# Designing an antibody Fv against the KH-like domain of Der

The target is the KH-like domain of the GTPase Der from Lactobacillus delbrueckii subsp. bulgaricus.

Target sequence: QRIQSSVLNDLLLEASRLVPAPMVKGKRLRVYYMTQVKTNPPTFVVFCNDPELMHFSYQRFLINQLRENFDFTGTPIKILPRKRK

Starting Fv, numbered sequentially along each chain: VH: QVQLVQSGAEVKKPGSSVKVSCKASGYIFIYYAIEWVRQAPGQGLEWMGIIDPELGKTDYNQRFKGRVTITADESTSTAYMELSSLRSEDTAVYYCARPLKPYTNNLALWGQGTLVTVSS VL: DIVMTQTPLSLSVTPGQPASISCRSSQSLDKSYLFSGLHWYLQKPGQSPQLLIYEASNRASGVPDRFSGSGSGTDFTLKISRVEAEDVGVYYCMQSYHNRATFGQGTKLEIK

Structure prediction before any mutation:
Amino acid sequence: QRIQSSVLNDLLLEASRLVPAPMVKGKRLRVYYMTQVKTNPPTFVVFCNDPELMHFSYQRFLINQLRENFDFTGTPIKILPRKRK
Amino acid sequence: QVQLVQSGAEVKKPGSSVKVSCKASGYIFIYYAIEWVRQAPGQGLEWMGIIDPELGKTDYNQRFKGRVTITADESTSTAYMELSSLRSEDTAVYYCARPLKPYTNNLALWGQGTLVTVSS
Amino acid sequence: DIVMTQTPLSLSVTPGQPASISCRSSQSLDKSYLFSGLHWYLQKPGQSPQLLIYEASNRASGVPDRFSGSGSGTDFTLKISRVEAEDVGVYYCMQSYHNRATFGQGTKLEIK
Repeated sequence: QRIQSSVLNDLLLEASRLVPAPMVKGKRLRVYYMTQVKTNPPTFVVFCNDPELMHFSYQRFLINQLRENFDFTGTPIKILPRKRK
Repeated sequence: QVQLVQSGAEVKKPGSSVKVSCKASGYIFIYYAIEWVRQAPGQGLEWMGIIDPELGKTDYNQRFKGRVTITADESTSTAYMELSSLRSEDTAVYYCARPLKPYTNNLALWGQGTLVTVSS
Repeated sequence: DIVMTQTPLSLSVTPGQPASISCRSSQSLDKSYLFSGLHWYLQKPGQSPQLLIYEASNRASGVPDRFSGSGSGTDFTLKISRVEAEDVGVYYCMQSYHNRATFGQGTKLEIK
């Protein structure tokens, strides 16, 4: 139920090749890494340059990638964008 | 069978609110966004807003911002659209719709529509 | 807000003849985002809208091959190679860039 961060970041790299990170108001979202912080429900923190740039359609895309690679059938997945300090 | 079934027609007075329900069946509710579209008599389609039931996040057409609230109840697989401060111009058929595939943004599956009539 | 402009707003066609409906967006819809693009719907009299074409050119399930979509950027076209009586209704284009969608004004197709 808990996924290692190295595995999550390999997934994140592959996902970024499928869909370029969105550009909002002339700024491009930069996603640095992802880690799992909870298992019930599965909760993932995604560190980025600006959480305001992570449109929830991109969050839905990331959830779809997680469901395609891991068995979370019927379980809500939480995505928490955070600014990297 | 995959379907969206909406609540029945309503007659409302100006200044009141209406809450239309959209019950989903035949698929995993949290995988798909639910969007709301309305159509005034003799007029075109007007997109109102979207909810992602998994994220609990919404986005709205600016023309309705402040008057429309879209919610979802995972336990009943039901989405709701509430429109407040009703005016006669809000008389319309209100539709809920779901995309073709998980996490896409087209409107492939439509509810049957709910007529809301606002009259004094 | 992306404004979608359809032309013509009304179209009267002899059965068996072709029809063409244009949709123009106020900004380019050329993005590499999954799940976005330009879609076409038909609303037959008394019915809910039904999806005809998604992502500019893909026919939805059950849609006859006389319907085709094309275009990119800001200019999109729906074509019906041979109009039939069952094609009567109002046609709408819709953009779904990110989460926020907007519809064109609609094109009413009638049989002459």

All structures and outcomes here are computed predictions, not experimental measurements.

## Round 1

Q: Will the target be bound less tightly after mutating heavy-chain Tyr103 to Lys, light-chain Phe35 to Arg and light-chain Asn99 to Asp?

A: Yes, less tightly, the prediction says. In the parent sequence, Tyr103 lies against target Arg60, Ile63 and Asn64, Phe35 meets target Phe61, and Asn99 hydrogen-bonds to target Arg60. Trading aromatic packing for charges may be costly, but the mutant has no reliable structure to confirm this.

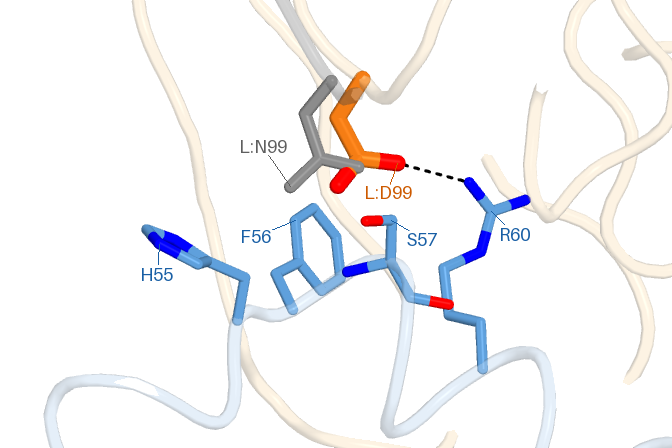
Light-chain Asn99 to Asp near target His55, Phe56, Ser57 and Arg60, with the old side chain gray, the new orange and the target blue. These views use one predicted model apiece and draw its polar contacts as dashes; some don't hold up in repeat predictions, and the text doesn't count them.

## Round 2

Q: Rate heavy-chain Lys57 to Tyr and Thr104 to Val, with light-chain Asn99 to Asp: helps, hurts, or neutral?

A: Helps, as modelled, and this becomes the parent sequence. Tyr57 keeps lysine's contact with target Phe56, perhaps suiting that ring better, and heavy-chain Ile50 joins it. Val104 and Asp99 make no lasting contact. Target Arg60 loses its hydrogen bond to Asn99 but gains others to the backbones of heavy-chain Ile30 and Tyr31, while Tyr31 gives up one to target Arg67.

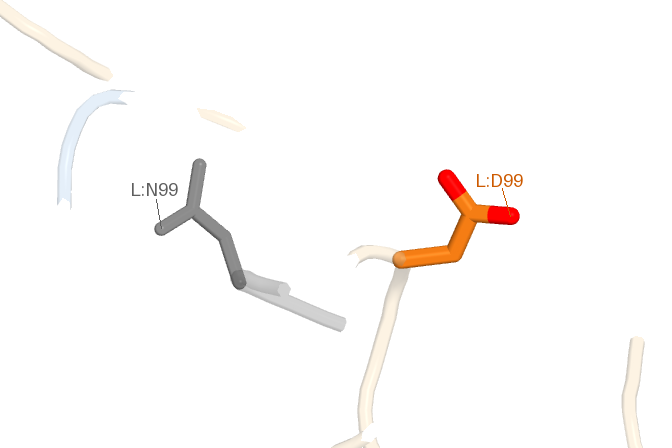
Light-chain Asn99 to Asp, with the old binder overlaid on the new pose and no target residue close enough to draw.

## Round 3

Q: Is mutating heavy-chain Ala33 to Tyr, Glu54 to Leu and Pro102 to Gly neutral for binding?

A: No, it is predicted to be highly detrimental, and no dependable pose emerges. Glu54 forms salt bridges with target Arg60 and Arg67 and hydrogen-bonds to the backbone of target Ile77. Leucine's side chain can do neither, a plausible cause, though the other mutations may contribute.

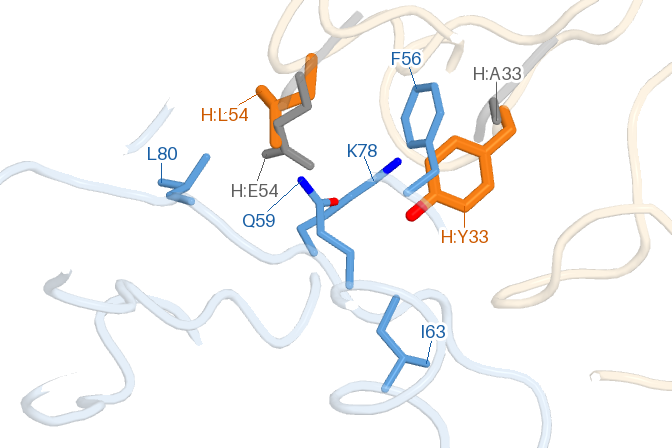
Heavy-chain Glu54 to Leu and Ala33 to Tyr near target Phe56, Gln59 and Ile63, with the old binder overlaid on the new pose.

## Round 4

Q: Do heavy-chain Glu54 to Asp and Tyr57 to Met, with light-chain Leu34 to Phe, strengthen the binder's hold?

A: No, predicted binding gets much weaker, and the placement is uncertain. Aspartate keeps the charge but may be too short to bridge both target arginines. The other mutations alter residues that touch target Phe56 (Tyr57) and target Val19 and Tyr58 (Leu34).

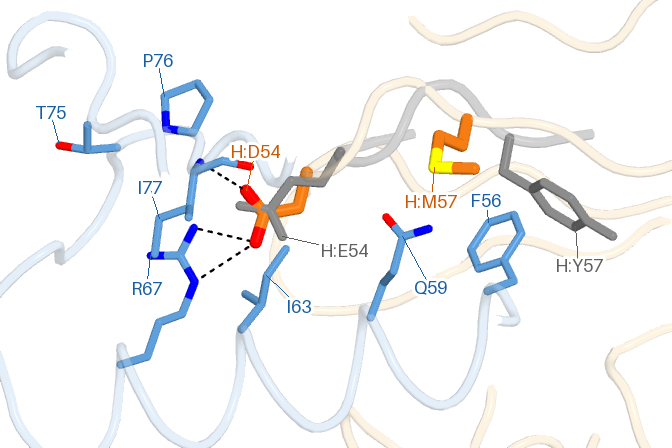
Heavy-chain Glu54 to Asp and Tyr57 to Met near target Phe56, Arg67 and Ile77.

## Round 5

Q: Will the target be bound less tightly after mutating heavy-chain Ile28 to Thr, Leu55 to Phe and Pro102 to Phe?

A: Yes, far less tightly by prediction, with no trustworthy pose. Ile28 and Pro102 only graze the target, whereas Leu55 nestles among target Phe56, Gln59, Arg60 and Ile63. Either new ring might crowd that helix.

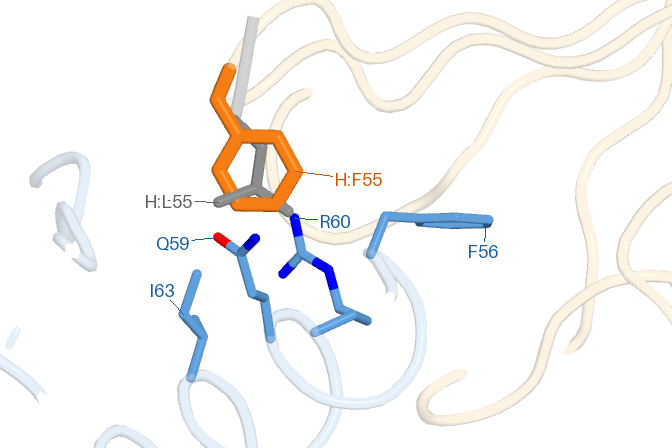
Heavy-chain Leu55 to Phe among target Phe56, Gln59, Arg60 and Ile63.

## Round 6

Q: Rate heavy-chain Tyr31 to Ile and Leu55 to His, with light-chain Leu34 to Ile: helps, hurts, or neutral?

A: Hurts badly, as computed. The pose is unresolved, so only the old contacts offer clues. Tyr31 rests on target Arg67 and hydrogen-bonds to the backbone of target Gly74, a bond isoleucine's side chain cannot make. Histidine also brings polarity to Leu55's largely hydrophobic site.

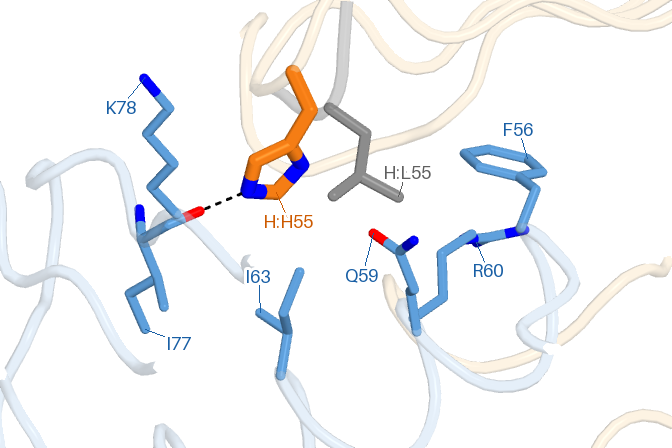
Heavy-chain Leu55 to His near target Phe56, Gln59, Arg60 and Ile63.

## Round 7

Q: Are heavy-chain Tyr31 to Arg and Glu54 to Tyr, with light-chain Tyr33 to Met, neutral for binding?

A: No, they are predicted to be very detrimental, leaving no credible pose. Removing an acid and adding a positive charge beside target Arg60 and Arg67 probably creates repulsion. The light chain also loses a ring that lay against target Pro22, Val24, His55 and Ser57.

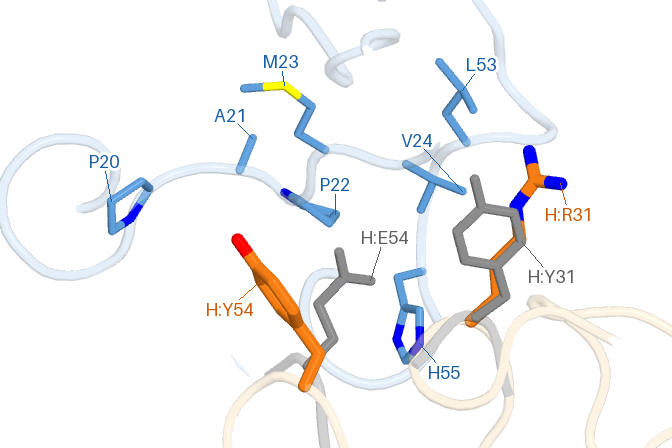
Heavy-chain Glu54 to Tyr and Tyr31 to Arg near target Pro22, Met23 and His55, with the old binder overlaid on the new pose.

## Round 8

Q: Do heavy-chain Ile30 to Trp, Glu54 to Gln and Tyr103 to Gln strengthen the binder's hold?

A: No, computed binding gets far weaker, and the binder cannot be placed reliably. Gln54 keeps glutamate's shape without its charge, again suggesting that the salt bridges matter. Tryptophan's bulk beside target Pro76, or losing Tyr103's packing, could also contribute.

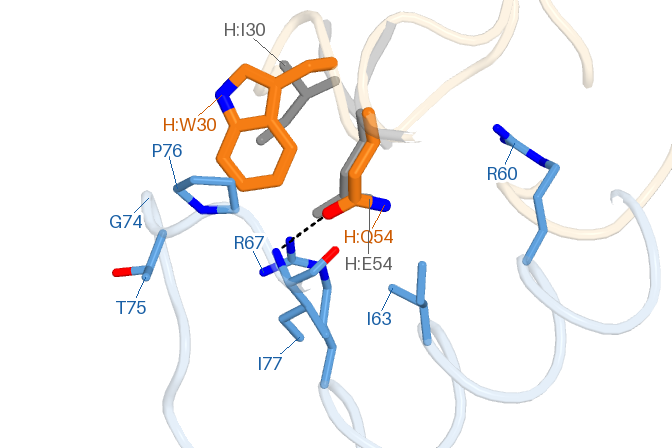
Heavy-chain Glu54 to Gln and Ile30 to Trp near target Arg60, Arg67 and Pro76.

## Round 9

Q: Will the target be bound less tightly after mutating heavy-chain Tyr57 to Lys, Pro102 to Gly and Tyr103 to Arg?

A: No, about equally tightly by prediction, so the parent sequence stays. Lys57 still meets target Phe56. Tyr103's packing against target Arg60, Phe61 and Asn64 gives way to glancing contacts from Gly102 and Arg103. New contacts, including heavy-chain Lys101 against target Asn64, may compensate.

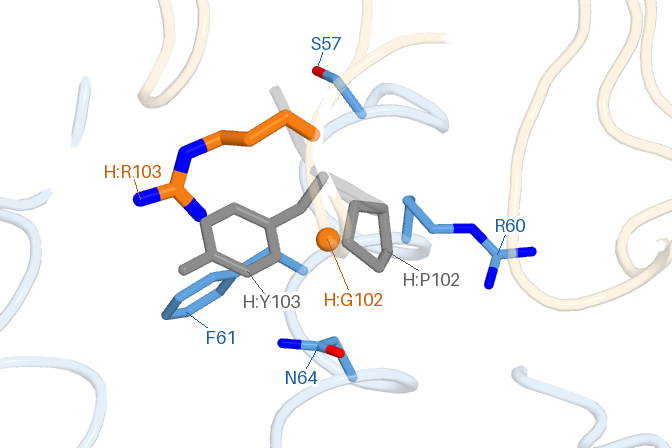
Heavy-chain Tyr103 to Arg and Pro102 to Gly near target Arg60, Phe61 and Asn64.

## Round 10

Q: Rate heavy-chain Asp52 to Ser and Pro102 to Gly, with light-chain His98 to Asp: helps, hurts, or neutral?

A: Hurts greatly in the prediction, which settles on no clear pose. Serine cannot replace Asp52's salt bridge to target Arg60, a likely cause. Gly102 is tolerated in round 9's combination, but the new acid beside target His55 remains a suspect.

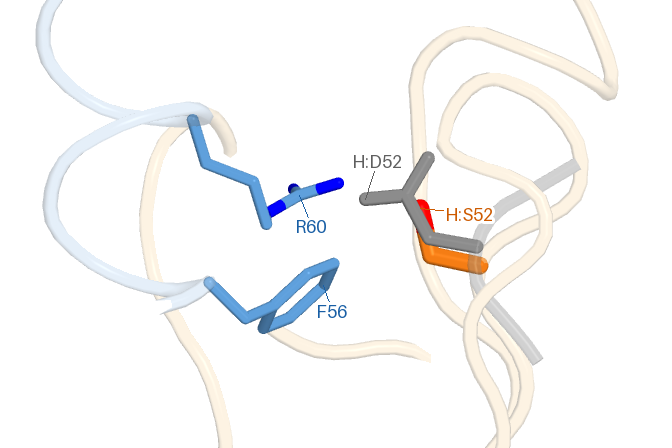
Heavy-chain Asp52 to Ser beside target Phe56 and Arg60.

## Round 11

Q: Is mutating heavy-chain Tyr57 to Lys, Pro102 to Gly and Tyr103 to Lys neutral for binding?

A: No, it is predicted to be detrimental. Only position 103 differs from round 9, so arginine outperforms lysine in this setting. Lys103 brushes target Arg60 alone, whereas Arg103 also reaches target Phe61. Arginine's flat guanidinium group may better replace a ring.

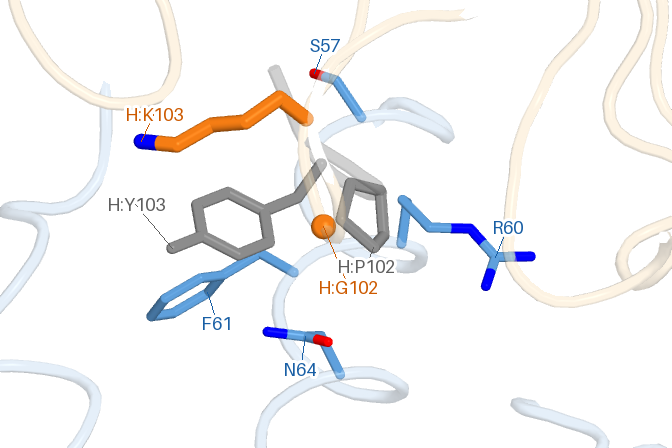
Heavy-chain Tyr103 to Lys and Pro102 to Gly near target Arg60, Phe61 and Asn64.

## Round 12

Q: Does heavy-chain Tyr57 to Lys, with light-chain Lys31 to Glu and His98 to Asn, strengthen the binder's hold?

A: No, modelled binding gets weaker. Glu31 gains a salt bridge to target Arg28, but Lys57 only skims target Phe56, and Asn98 touches target His55 without the former backbone hydrogen bond. Target Arg60 also loses its bonds to heavy-chain Ile30 and Tyr31. These losses apparently outweigh a peripheral salt bridge.

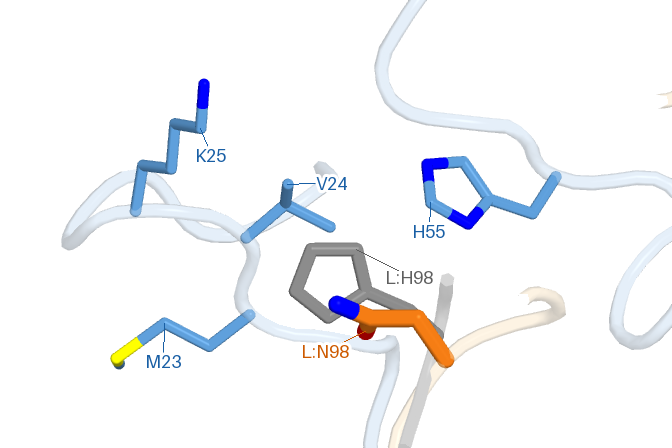
Light-chain His98 to Asn near target Val24 and His55.

## Round 13

Q: Will the target be bound less tightly after mutating heavy-chain Pro102 to Gly and Tyr103 to Arg, with light-chain Ser32 to Asp?

A: No, more tightly by prediction, and this becomes the parent sequence. Gly102 and Arg103 touch the target lightly, while heavy-chain Lys101 and Val104 settle against target Asn64 and Phe56, respectively. Asp32 grazes target Met23, where serine had no steady contact. The advantage over round 9 could come from Asp32, from keeping heavy-chain Tyr57, or both.

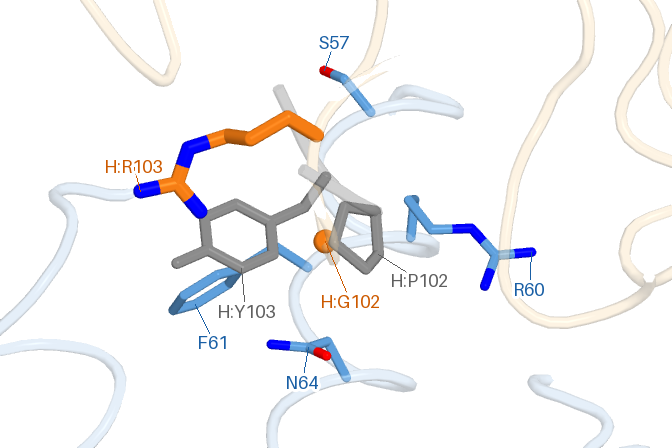
Heavy-chain Tyr103 to Arg and Pro102 to Gly near target Ser57, Arg60, Phe61 and Asn64.

## Round 14

Q: Rate heavy-chain Lys101 to Glu and Val104 to Thr, with light-chain His98 to Leu: helps, hurts, or neutral?

A: Hurts severely, as computed, and the pose becomes doubtful. His98 has only marginal contacts, but Lys101 and Val104 supply the newly gained packing on target Asn64 and Phe56. Reversing one's charge and making the other polar may undo it.

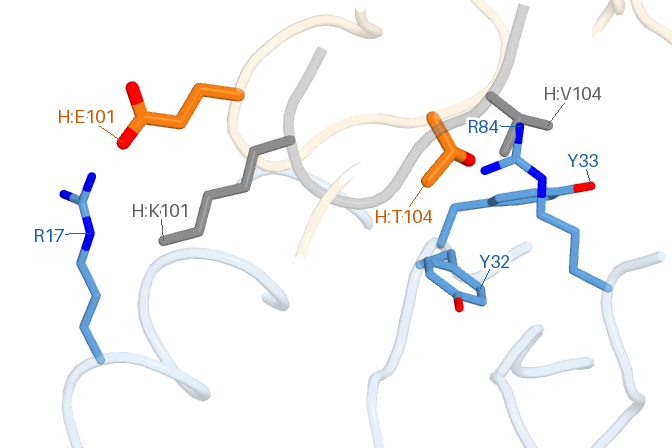
Heavy-chain Val104 to Thr and Lys101 to Glu near target Arg17, Tyr32, Tyr33 and Arg84, with the old binder overlaid on the new pose.

## Round 15

Q: Is heavy-chain Leu107 to Phe, with light-chain Ser36 to Phe and Tyr97 to Val, neutral for binding?

A: No, it is modelled as detrimental. None of these positions holds a steady target contact before or after, so the effect is probably indirect. Neighboring contacts shift: heavy-chain Lys101 leaves target Asn64, and heavy-chain Val104 trades target Phe56 for Arg60.

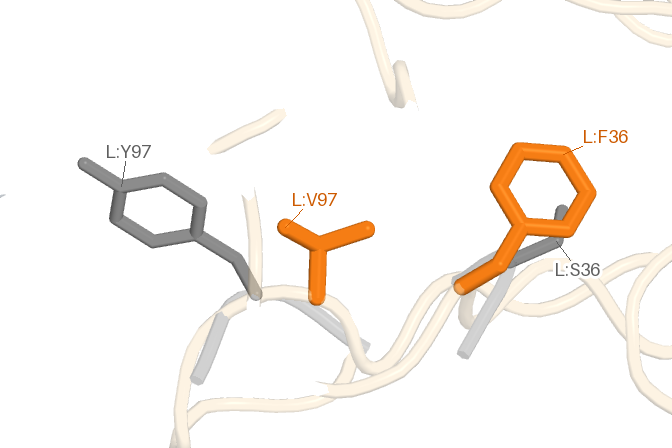
Light-chain Tyr97 to Val and Ser36 to Phe, with the old binder overlaid on the new pose and no target residue close enough to draw.

## Round 16

Q: Do heavy-chain Ile30 to Asn, Asp52 to Tyr and Gly102 to Ile strengthen the binder's hold?

A: No, predicted binding gets much weaker, with no convincing pose. Tyrosine cannot form Asp52's salt bridge with target Arg60, and asparagine is a polar substitute for Ile30 against target Pro76. Isoleucine may also fit poorly where glycine skirts the target helix.

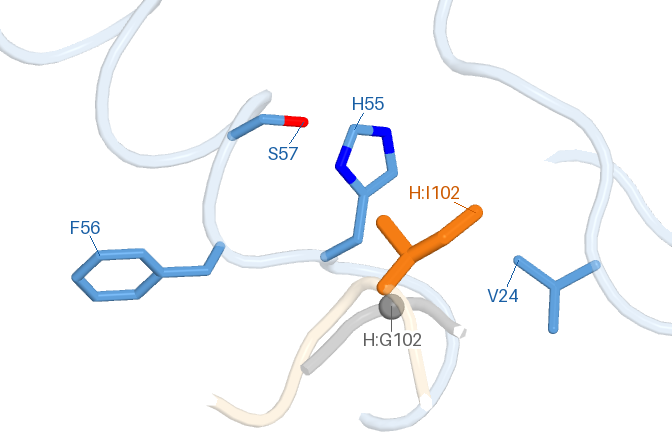
Heavy-chain Gly102 to Ile near target Val24, His55, Phe56 and Ser57, with the old binder overlaid on the new pose.

## Round 17

Q: Will the target be bound less tightly after mutating heavy-chain Thr58 to Ile, with light-chain Leu29 to Pro and Ser36 to Phe?

A: No, far more tightly by prediction, and this becomes the parent sequence. Unlike serine, Phe36 reaches target Ser57, as light-chain Phe35 now does. Light-chain Tyr33 gains a backbone-to-backbone hydrogen bond with target Met23, and light-chain Leu34 meets target His55. Ile58 and Pro29 stay off the target, though proline may reshape its loop. Phe36 also appears in round 15's loss, so any benefit seems to depend on context.

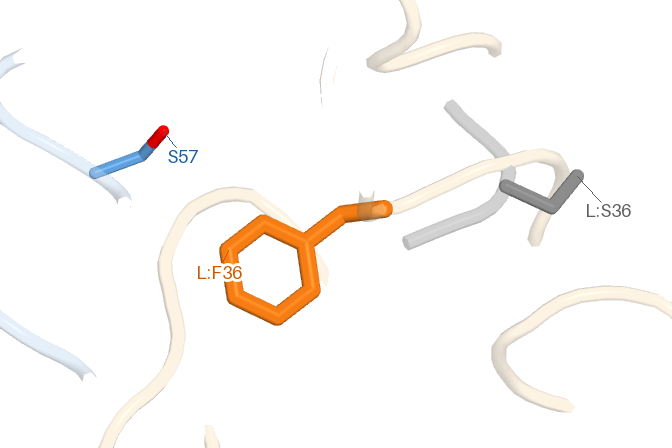
Light-chain Ser36 to Phe beside target Ser57.

## Round 18

Q: Rate heavy-chain Gly102 to Ile and Arg103 to Tyr, with light-chain Phe36 to Ser: helps, hurts, or neutral?

A: Hurts greatly, as modelled. Ser36 loses target Ser57, Ile102 merely grazes target Asn64, and Tyr103 fails to recover its earlier packing. The backbone bond between light-chain Tyr33 and target Met23 disappears too, suggesting that both mutated loops are disturbed.

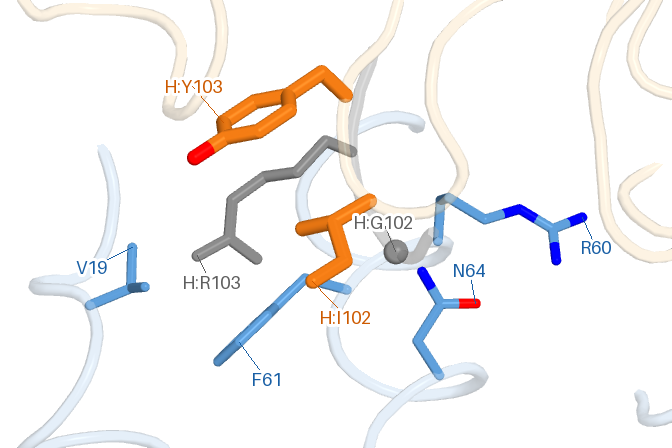
Heavy-chain Gly102 to Ile and Arg103 to Tyr near target Val19, Arg60, Phe61 and Asn64.

## What the target wants

The best design comes from round 17 and is predicted to bind far better than the start. It carries the mutations of rounds 2, 13 and 17.

Final sequence: VH: QVQLVQSGAEVKKPGSSVKVSCKASGYIFIYYAIEWVRQAPGQGLEWMGIIDPELGYIDYNQRFKGRVTITADESTSTAYMELSSLRSEDTAVYYCARPLKGRVNNLALWGQGTLVTVSS VL: DIVMTQTPLSLSVTPGQPASISCRSSQSPDKDYLFFGLHWYLQKPGQSPQLLIYEASNRASGVPDRFSGSGSGTDFTLKISRVEAEDVGVYYCMQSYHDRATFGQGTKLEIK

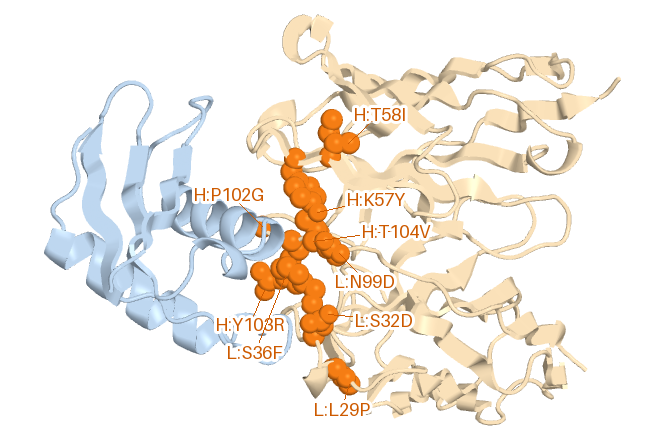
The final complex, with the target pale blue, the binder pale orange and side chains that differ from the start as orange spheres.

The predictions favor acids at heavy-chain Asp52 and Glu54, both pairing with target Arg60 and the glutamate also with Arg67. Heavy-chain Ile50, Leu55, Tyr57 and Val104 give target Phe56 hydrophobic company, while heavy-chain Ile30, Tyr31 and Lys101 cover target Pro76, Arg67 and Asn64. With glycine at heavy-chain 102, arginine is favored over lysine at 103. Light-chain Tyr33, Leu34, Phe35 and Phe36 spread aromatic and aliphatic surface across target Val19, Met23, His55, Ser57 and Phe61.

Because the mutations come in groups, most single-residue lessons are inferences. Still, the predictions consistently disfavor designs that replace heavy-chain Tyr31, Asp52, Glu54 or Leu55, or that put a bulky side chain at heavy-chain 102.